Researcher: An arginine on a target helix meets both acidic and nonpolar side chains of our three-helix minibinder. The target is an oyster (Ostreidae) protein, dynein heavy chain-like protein MAL7P1.162 isoform X1, possibly just one domain.

Target sequence: MMPVLTNEDLDSMKGDIKELKALAAPPQAVKNTMEAVALLLGYSPSQAKNWSFLRQLCNRGSFLNKMQEVQCEEIKMASAKRARSLISPYNQDKIESISKATVQMYNWAEGTLAEVDNYLDARKELLKGSSNKSALKYST

Starting binder: MRREFSQEELDRILKRFYRYYRRRRRAEGLPAAVRAVRRELERQFSADELDQIADMEEIAEAAQ

Computed backbone of the complex, before any changes:
């Protein structure tokens, strides 16, 4: 069980969602973060780009549970790549200066992408020592 | 010998072993988990098959 979100995080995020869904014209950083969140949850690129859809998504009772239950190994590589490009211009401090309500969404997206990286690294590492080829590569 | 893995089949295999790895790592720590997963990979696949899987993963990664 990956602890990207605790139950305490879920309670505070309800307040964040209330603020986010009230934004008719969000700053680009907020829109990019929520597009990344939607992509990591498996929504289509066209859905993820549509702010009206993102507002509706935030309003669903299952939204936070889906974030909590996402399996990083099931995330499509194209979705992860696009999500990373959307949030890579930012960091937590920059997001906070633009929208405090977006910080936990940003942190979740960054943490989920880090878990994708861990999964990809594990795929490589688990195969390295399983064949004759592993004997040919050393770091000295 | 004549076994050819599709990319979909490769993904299913590696996801299954990742989930097993994750469970063992949480229960027994990293070194034990790696040993358990490698032992299970070698039980289920021949050395030639493991070489093919490793080659396919390396090629797939390079293409991304």
């Amino acid at each position: 069980m990956m602890p990207v979100l605790t139950n305490e995080d879920l309670d505070s995020m309800k307040g964040d969602i209330k603020e986010l869904k009230a934004l008719a014209a969000p700053p680009q950083a907020v829109k990019n973060t929520m597009e990344a969140v939607a992509l990591l949850l498996g929504y289509s690129p066209s859905q993820a780009k549509n702010w009206s859809f993102l507002r509706q998504l935030c309003n669903r009772g299952s939204f936070l549970n889906k974030m909590q239950e996402v399996q990083c190994e099931e995330i499509k590589m194209a979705s992860a790549k696009r999500a990373r490009s959307l949030i890579s211009p930012y960091n937590q401090d920059k997001i906070e200066s633009i929208s405090k309500a977006t910080v936990q969404m940003y942190n979740w997206a960054e943490g989920t992408l880090a878990e994708v990286d861990n999964y990809l690294d594990a795929r490589k590492e688990l195969l390295k020592g399983s064949s004759n080829k592993s004997a040919l590569k050393y770091s000295t | 010998m004549r076994r050819e893995f599709s990319q979909e089949e490769l993904d299913r295999i590696l996801k299954r072993f990742y989930r097993y790895y994750r469970r063992r790592r949480r229960a027994e720590g990293l070194p034990a988990a790696v040993r358990a997963v490698r032992r299970e990979l070698e039980r289920q696949f021949s050395a030639d098959e493991l070489d093919q899987i490793a080659d396919m993963e390396e090629i797939a990664e390079a293409a991304q």

Modeller: That arginine is R123, near the target's nonpolar L126 and L127 and acidic E73 and E74. All structures and outcomes here are predictions, so experiments might disagree.

Researcher: Each round modifies the best design so far. Is E57Q, in the binder's third helix, an upgrade?

Modeller: No, a predicted downgrade. E57 packs against the target's R123 and L127 and forms a salt bridge with R123. Glutamine keeps the shape but leaves the pose uncertain, suggesting the charge matters.

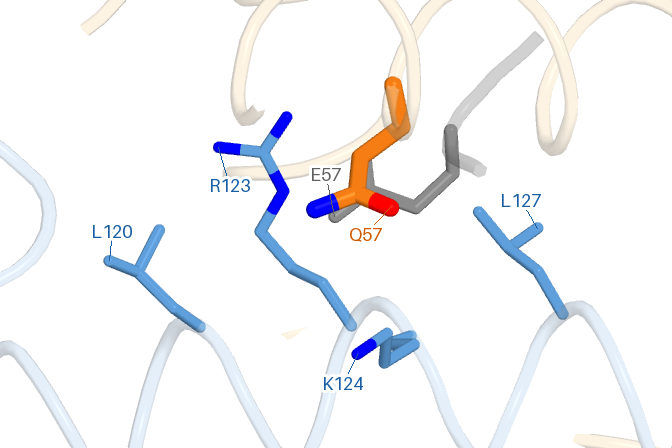
E57Q beside target R123 and L127, with the old side chain gray, the new orange and target residues blue. These views use one predicted model apiece and draw its polar contacts as dashes; a bond that most other predictions lack is treated as absent in the text.

Researcher: Which way does Y18F/I53V shift affinity?

Modeller: Sharply downward, by prediction, with no reliable pose. Y18, in the first helix, lies against target C72, E73, Y119 and A122, while I53, in the third, touches L127. Losing a hydroxyl or shortening a side chain could be responsible.

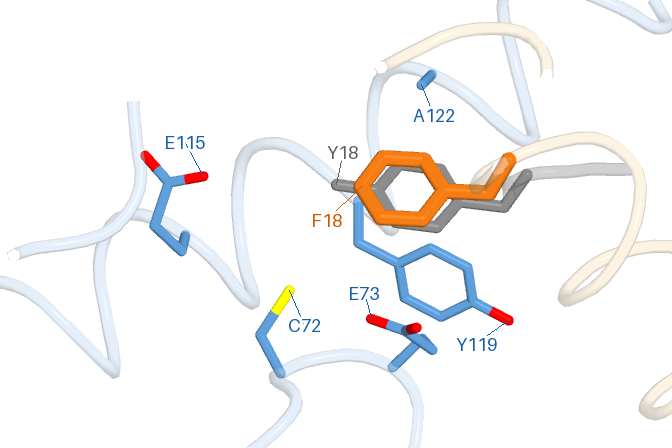
Y18F near target C72, E73, Y119 and A122.

Researcher: How would you label L14F?

Modeller: Detrimental, in the model. L14 rests on the target's R123 and L127. Phenylalanine gives no trustworthy pose, perhaps because its rigid ring fits poorly there.

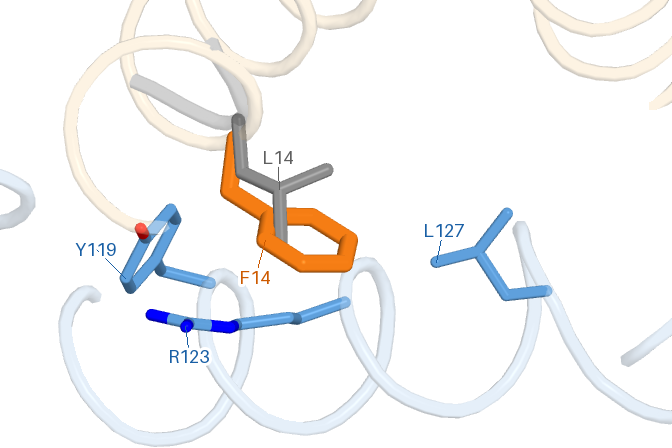
L14F beside target R123 and L127.

Researcher: Is E61L an improvement?

Modeller: More of a predicted sidegrade. Leucine gives up the salt bridge to target K124 but still packs against it, and binder R26 picks up target M1. That bridge looks dispensable.

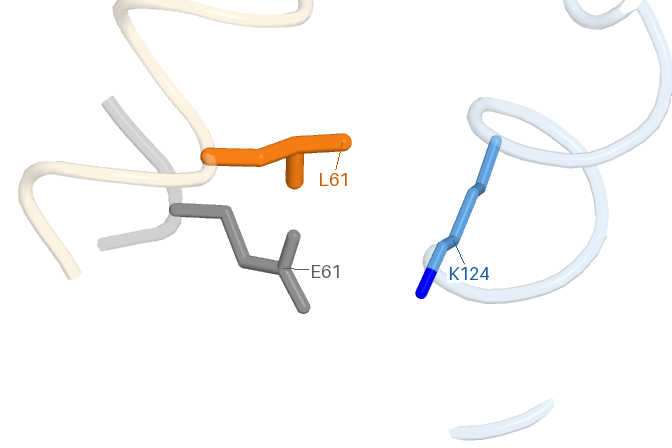
E61L beside target K124.

Researcher: Where does E57T send affinity?

Modeller: Steeply down, the model says, and the pose becomes doubtful. Short, neutral threonine presumably offers neither glutamate's reach nor its charge to the target's R123.

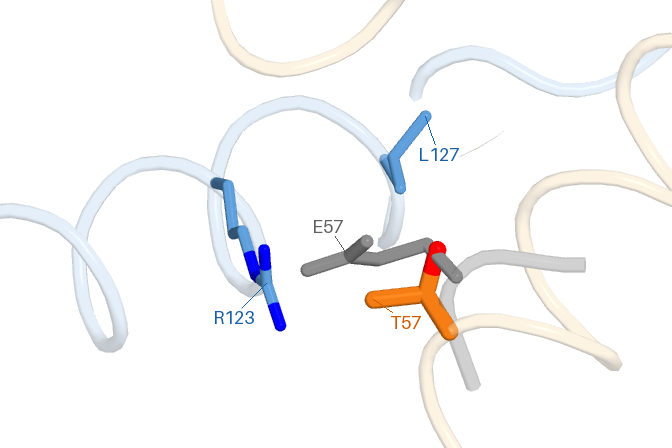
E57T beside target R123 and L127.

Researcher: Your label for R38W/E57K?

Modeller: Strongly detrimental, as computed, without a dependable pose. R38, in the second helix, touches target G129. Lysine at 57 would put a positive charge beside target R123, a plausible cause, though the bulky tryptophan may contribute.

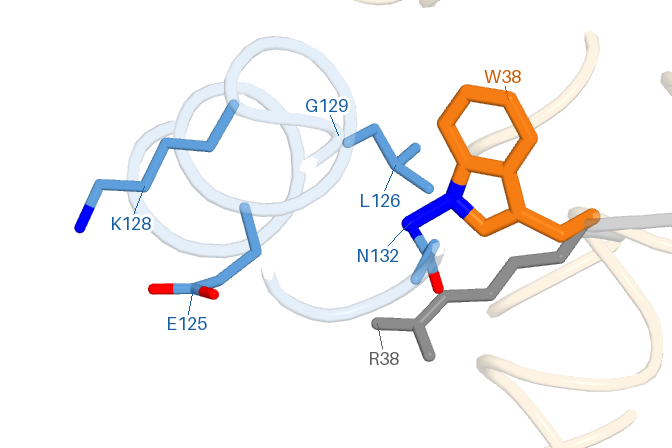
R38W near target L126 and G129.

Researcher: Is R38I/E61Q an upgrade?

Modeller: Yes, a large predicted upgrade, and both substitutions carry forward. I38 retains the contact with target G129. Q61 trades the K124 salt bridge for a hydrogen bond to the target's L120 backbone, and packs against L120 and K124. Either substitution could supply the gain.

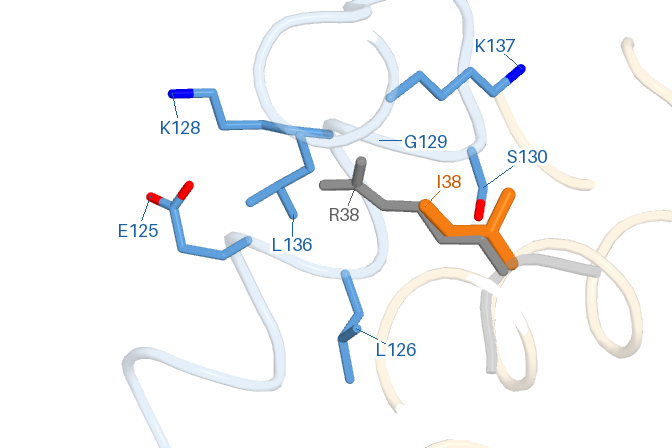
R38I near target G129 and S130.

Researcher: Which direction for L41F, in the second helix?

Modeller: Neither; predicted affinity is about unchanged, so leucine stays. L41 touches target S130, and phenylalanine also reaches L126 and L127, with no evident benefit.

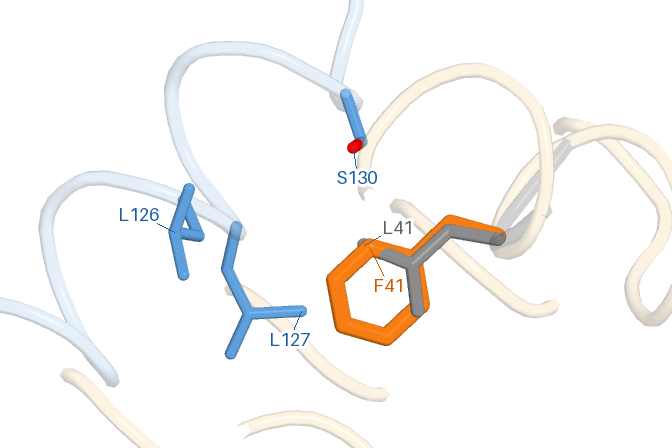
L41F beside target L126, L127 and S130.

Researcher: How do you classify V37I?

Modeller: Detrimental, by prediction. Both side chains meet target L126, so the contacts don't explain it. Perhaps the extra carbon crowds a snug fit.

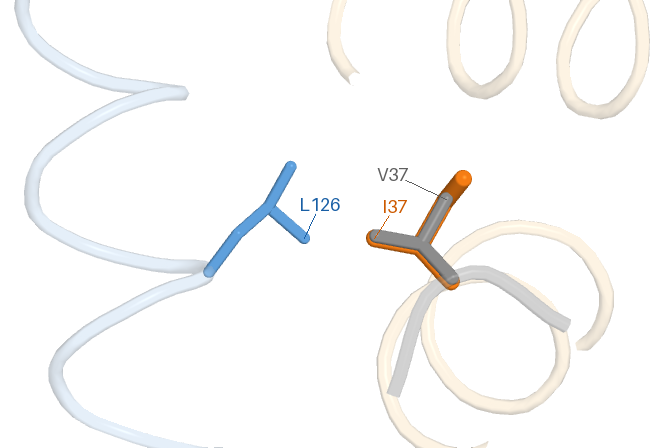
V37I beside target L126.

Researcher: Is R35N a step up?

Modeller: More of a step sideways in the model, so it isn't kept. R35 only grazes target T140, and asparagine makes no lasting contact, so little seems at stake.

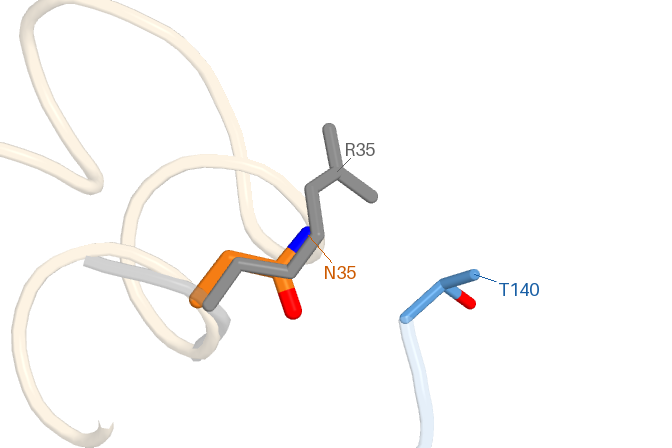
R35N near target T140.

Researcher: What does R19N do to affinity?

Modeller: It is expected to fall sharply. R19, in the first helix, forms salt bridges with the target's E73 and E74. Short, uncharged asparagine cannot replace those, which probably explains why no convincing pose emerges.

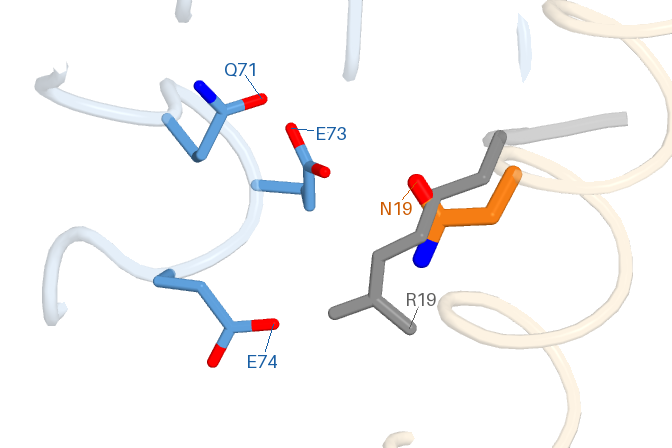
R19N near target E73 and E74.

Researcher: Which label fits L14F/R22E?

Modeller: Very detrimental, as modelled, with the pose unresolved. R22 pairs with target E73, which glutamate would likely repel. But L14F already hurt alone, so the charge reversal's share is unclear.

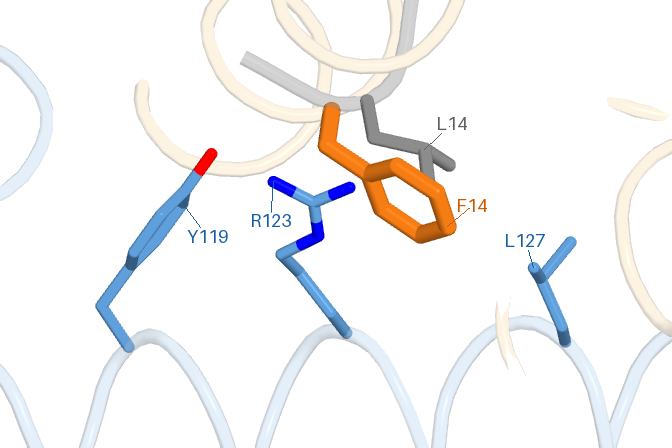
L14F near target Y119, R123 and L127.

Researcher: Is Y20R an upgrade?

Modeller: No, a predicted sidegrade, and it is left behind. Neither side chain holds a contact with the target, although binder L41 now touches target L126.

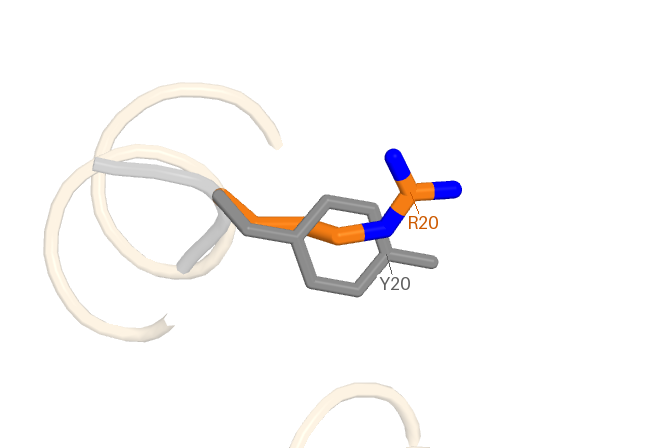
Y20R, with no target residue close enough to draw.

Researcher: Which way does L14M move affinity?

Modeller: Upward, by prediction, making this the best design so far. Methionine keeps leucine's contacts with target R123 and L127, and binder A54 gains one with L127. A flexible, unbranched chain may settle here better than leucine or phenylalanine.

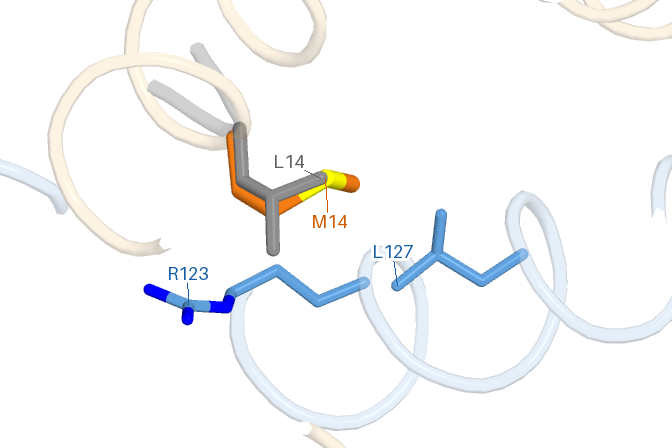
L14M beside target R123 and L127.

Researcher: And a label for I53L?

Modeller: Beneficial in the model, so it carries forward. Position 53 still packs against target L127, and binder E42 gains a salt bridge to target K137. Leucine may suit the helix better than isoleucine, which branches close to the backbone.

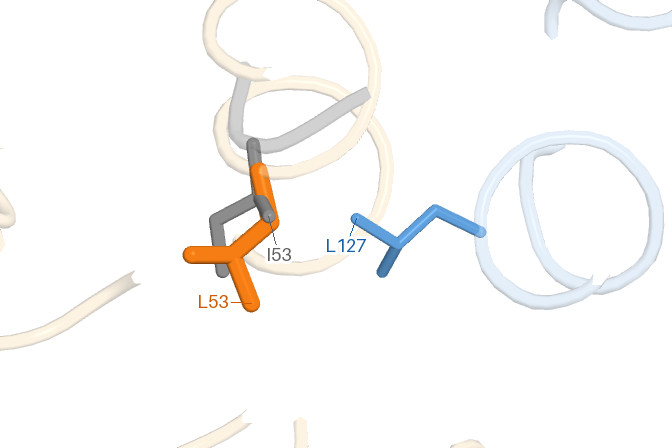
I53L beside target L127.

Researcher: Does R19K/I38V improve things?

Modeller: It's a predicted sidegrade, so neither is kept. K19 still touches target E73 and bridges to E74 but loses the E73 salt bridge. V38 covers target G129 and S130 as isoleucine does. Binder E57 gains contact with K124, while the E42 bridge to K137 disappears. Together, these conservative swaps seem tolerated.

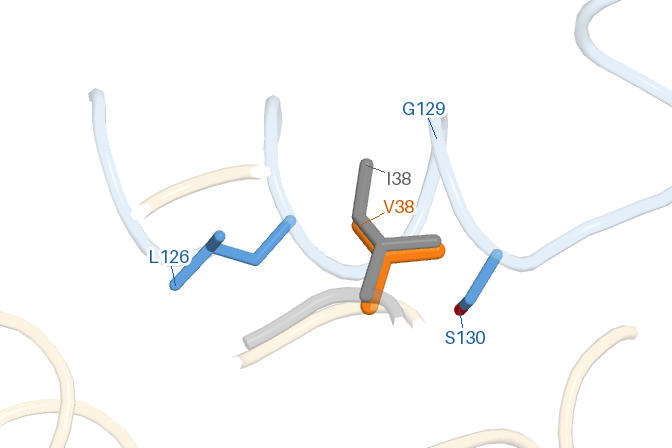
I38V beside target G129 and S130.

Researcher: Where does affinity go with M14L?

Modeller: Downward, as computed. Restoring leucine preserves the contacts with target R123 and L127, though binder E42 loses K137. That bridge also vanished harmlessly last round, so methionine's fit is the likelier explanation.

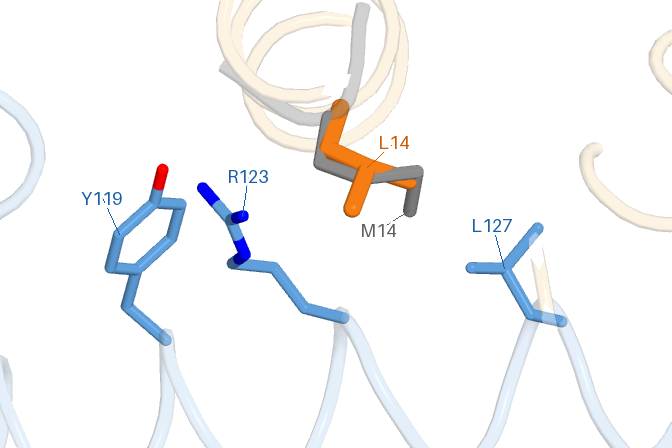
M14L beside target R123 and L127.

Researcher: How would you label L41H?

Modeller: Strongly detrimental, by prediction. L41 lies against target L126 and S130, whereas histidine holds no stable contact and the binder shifts. Its M14 and F17 move onto L126 and L30 onto E125, while Y18 and R19 stop packing on E73, and Y21 leaves A122. Since phenylalanine is tolerated, polarity seems more troublesome than size.

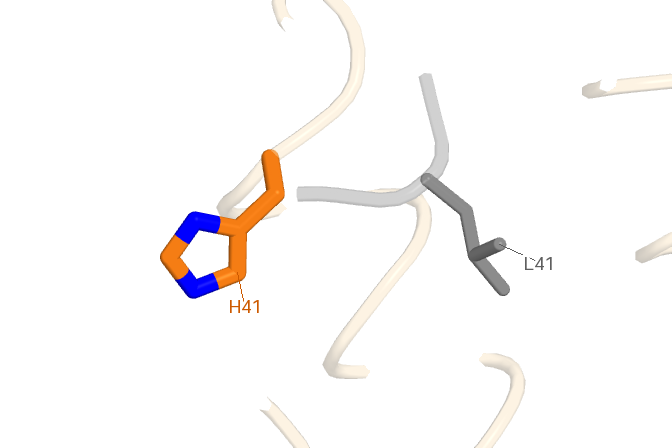
L41H with the old binder laid onto the new pose, and no target residue close enough to draw.

Researcher: Is Y18M an upgrade?

Modeller: No, a predicted downgrade. Methionine keeps target Y119 and A122 and adds R123, but loses C72 and E73. Binder K15 and R19 also slip off E73, and new contacts from V34, E57 and Q64 don't compensate. Tyrosine may help hold the first helix against the acidic patch.

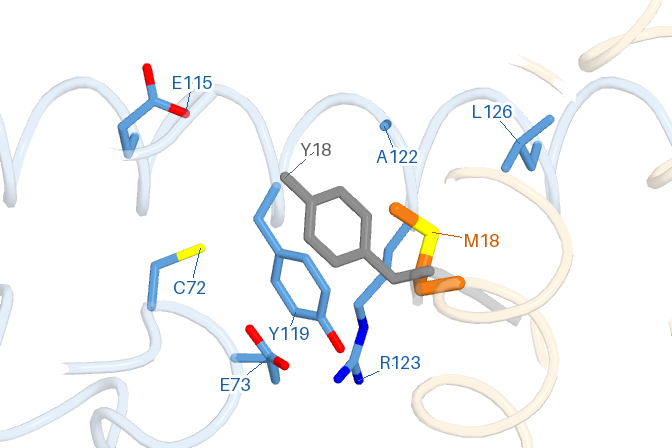
Y18M among target C72, E73, Y119, A122 and R123.

Researcher: Which design is best overall?

Modeller: The one with L14M/R38I/I53L/E61Q, predicted to be far better than the start, with a confidently modelled interface.

Final binder: MRREFSQEELDRIMKRFYRYYRRRRRAEGLPAAVRAVIRELERQFSADELDQLADMEEIAQAAQ

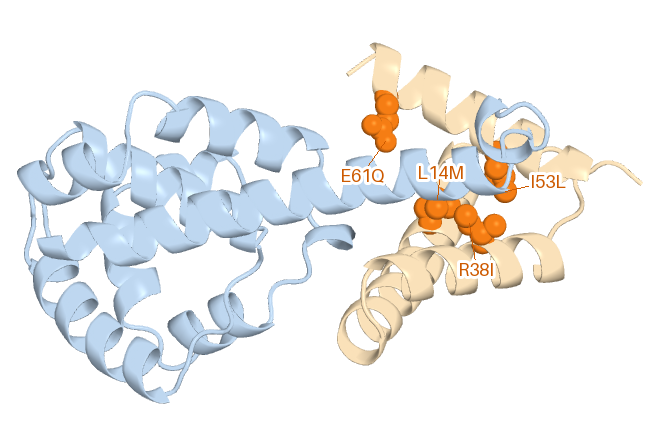
The final complex, with the target pale blue, the binder pale orange and side chains that differ from the start as orange spheres.

Researcher: What does this target want from a binder?

Modeller: The predictions favor matched charges around a nonpolar core. Binder E57, joined by D11, pairs with target R123, while K15, R19 and R22 face E73 and E74. Position 57 prefers its acid, and 19 a long, positive side chain.

Against target L126 and L127, they favor methionine at 14, valine at 37, leucine at 53 and leucine or phenylalanine at 41. Tyrosine suits 18, against C72, E73, Y119 and A122. A compact nonpolar residue at 38 and glutamine at 61 are favored together, while 20 and 35 seem to matter little.

They argue against neutralizing 19 or 57, placing like charges opposite each other, and using phenylalanine at 14, methionine at 18, isoleucine at 37 or histidine at 41.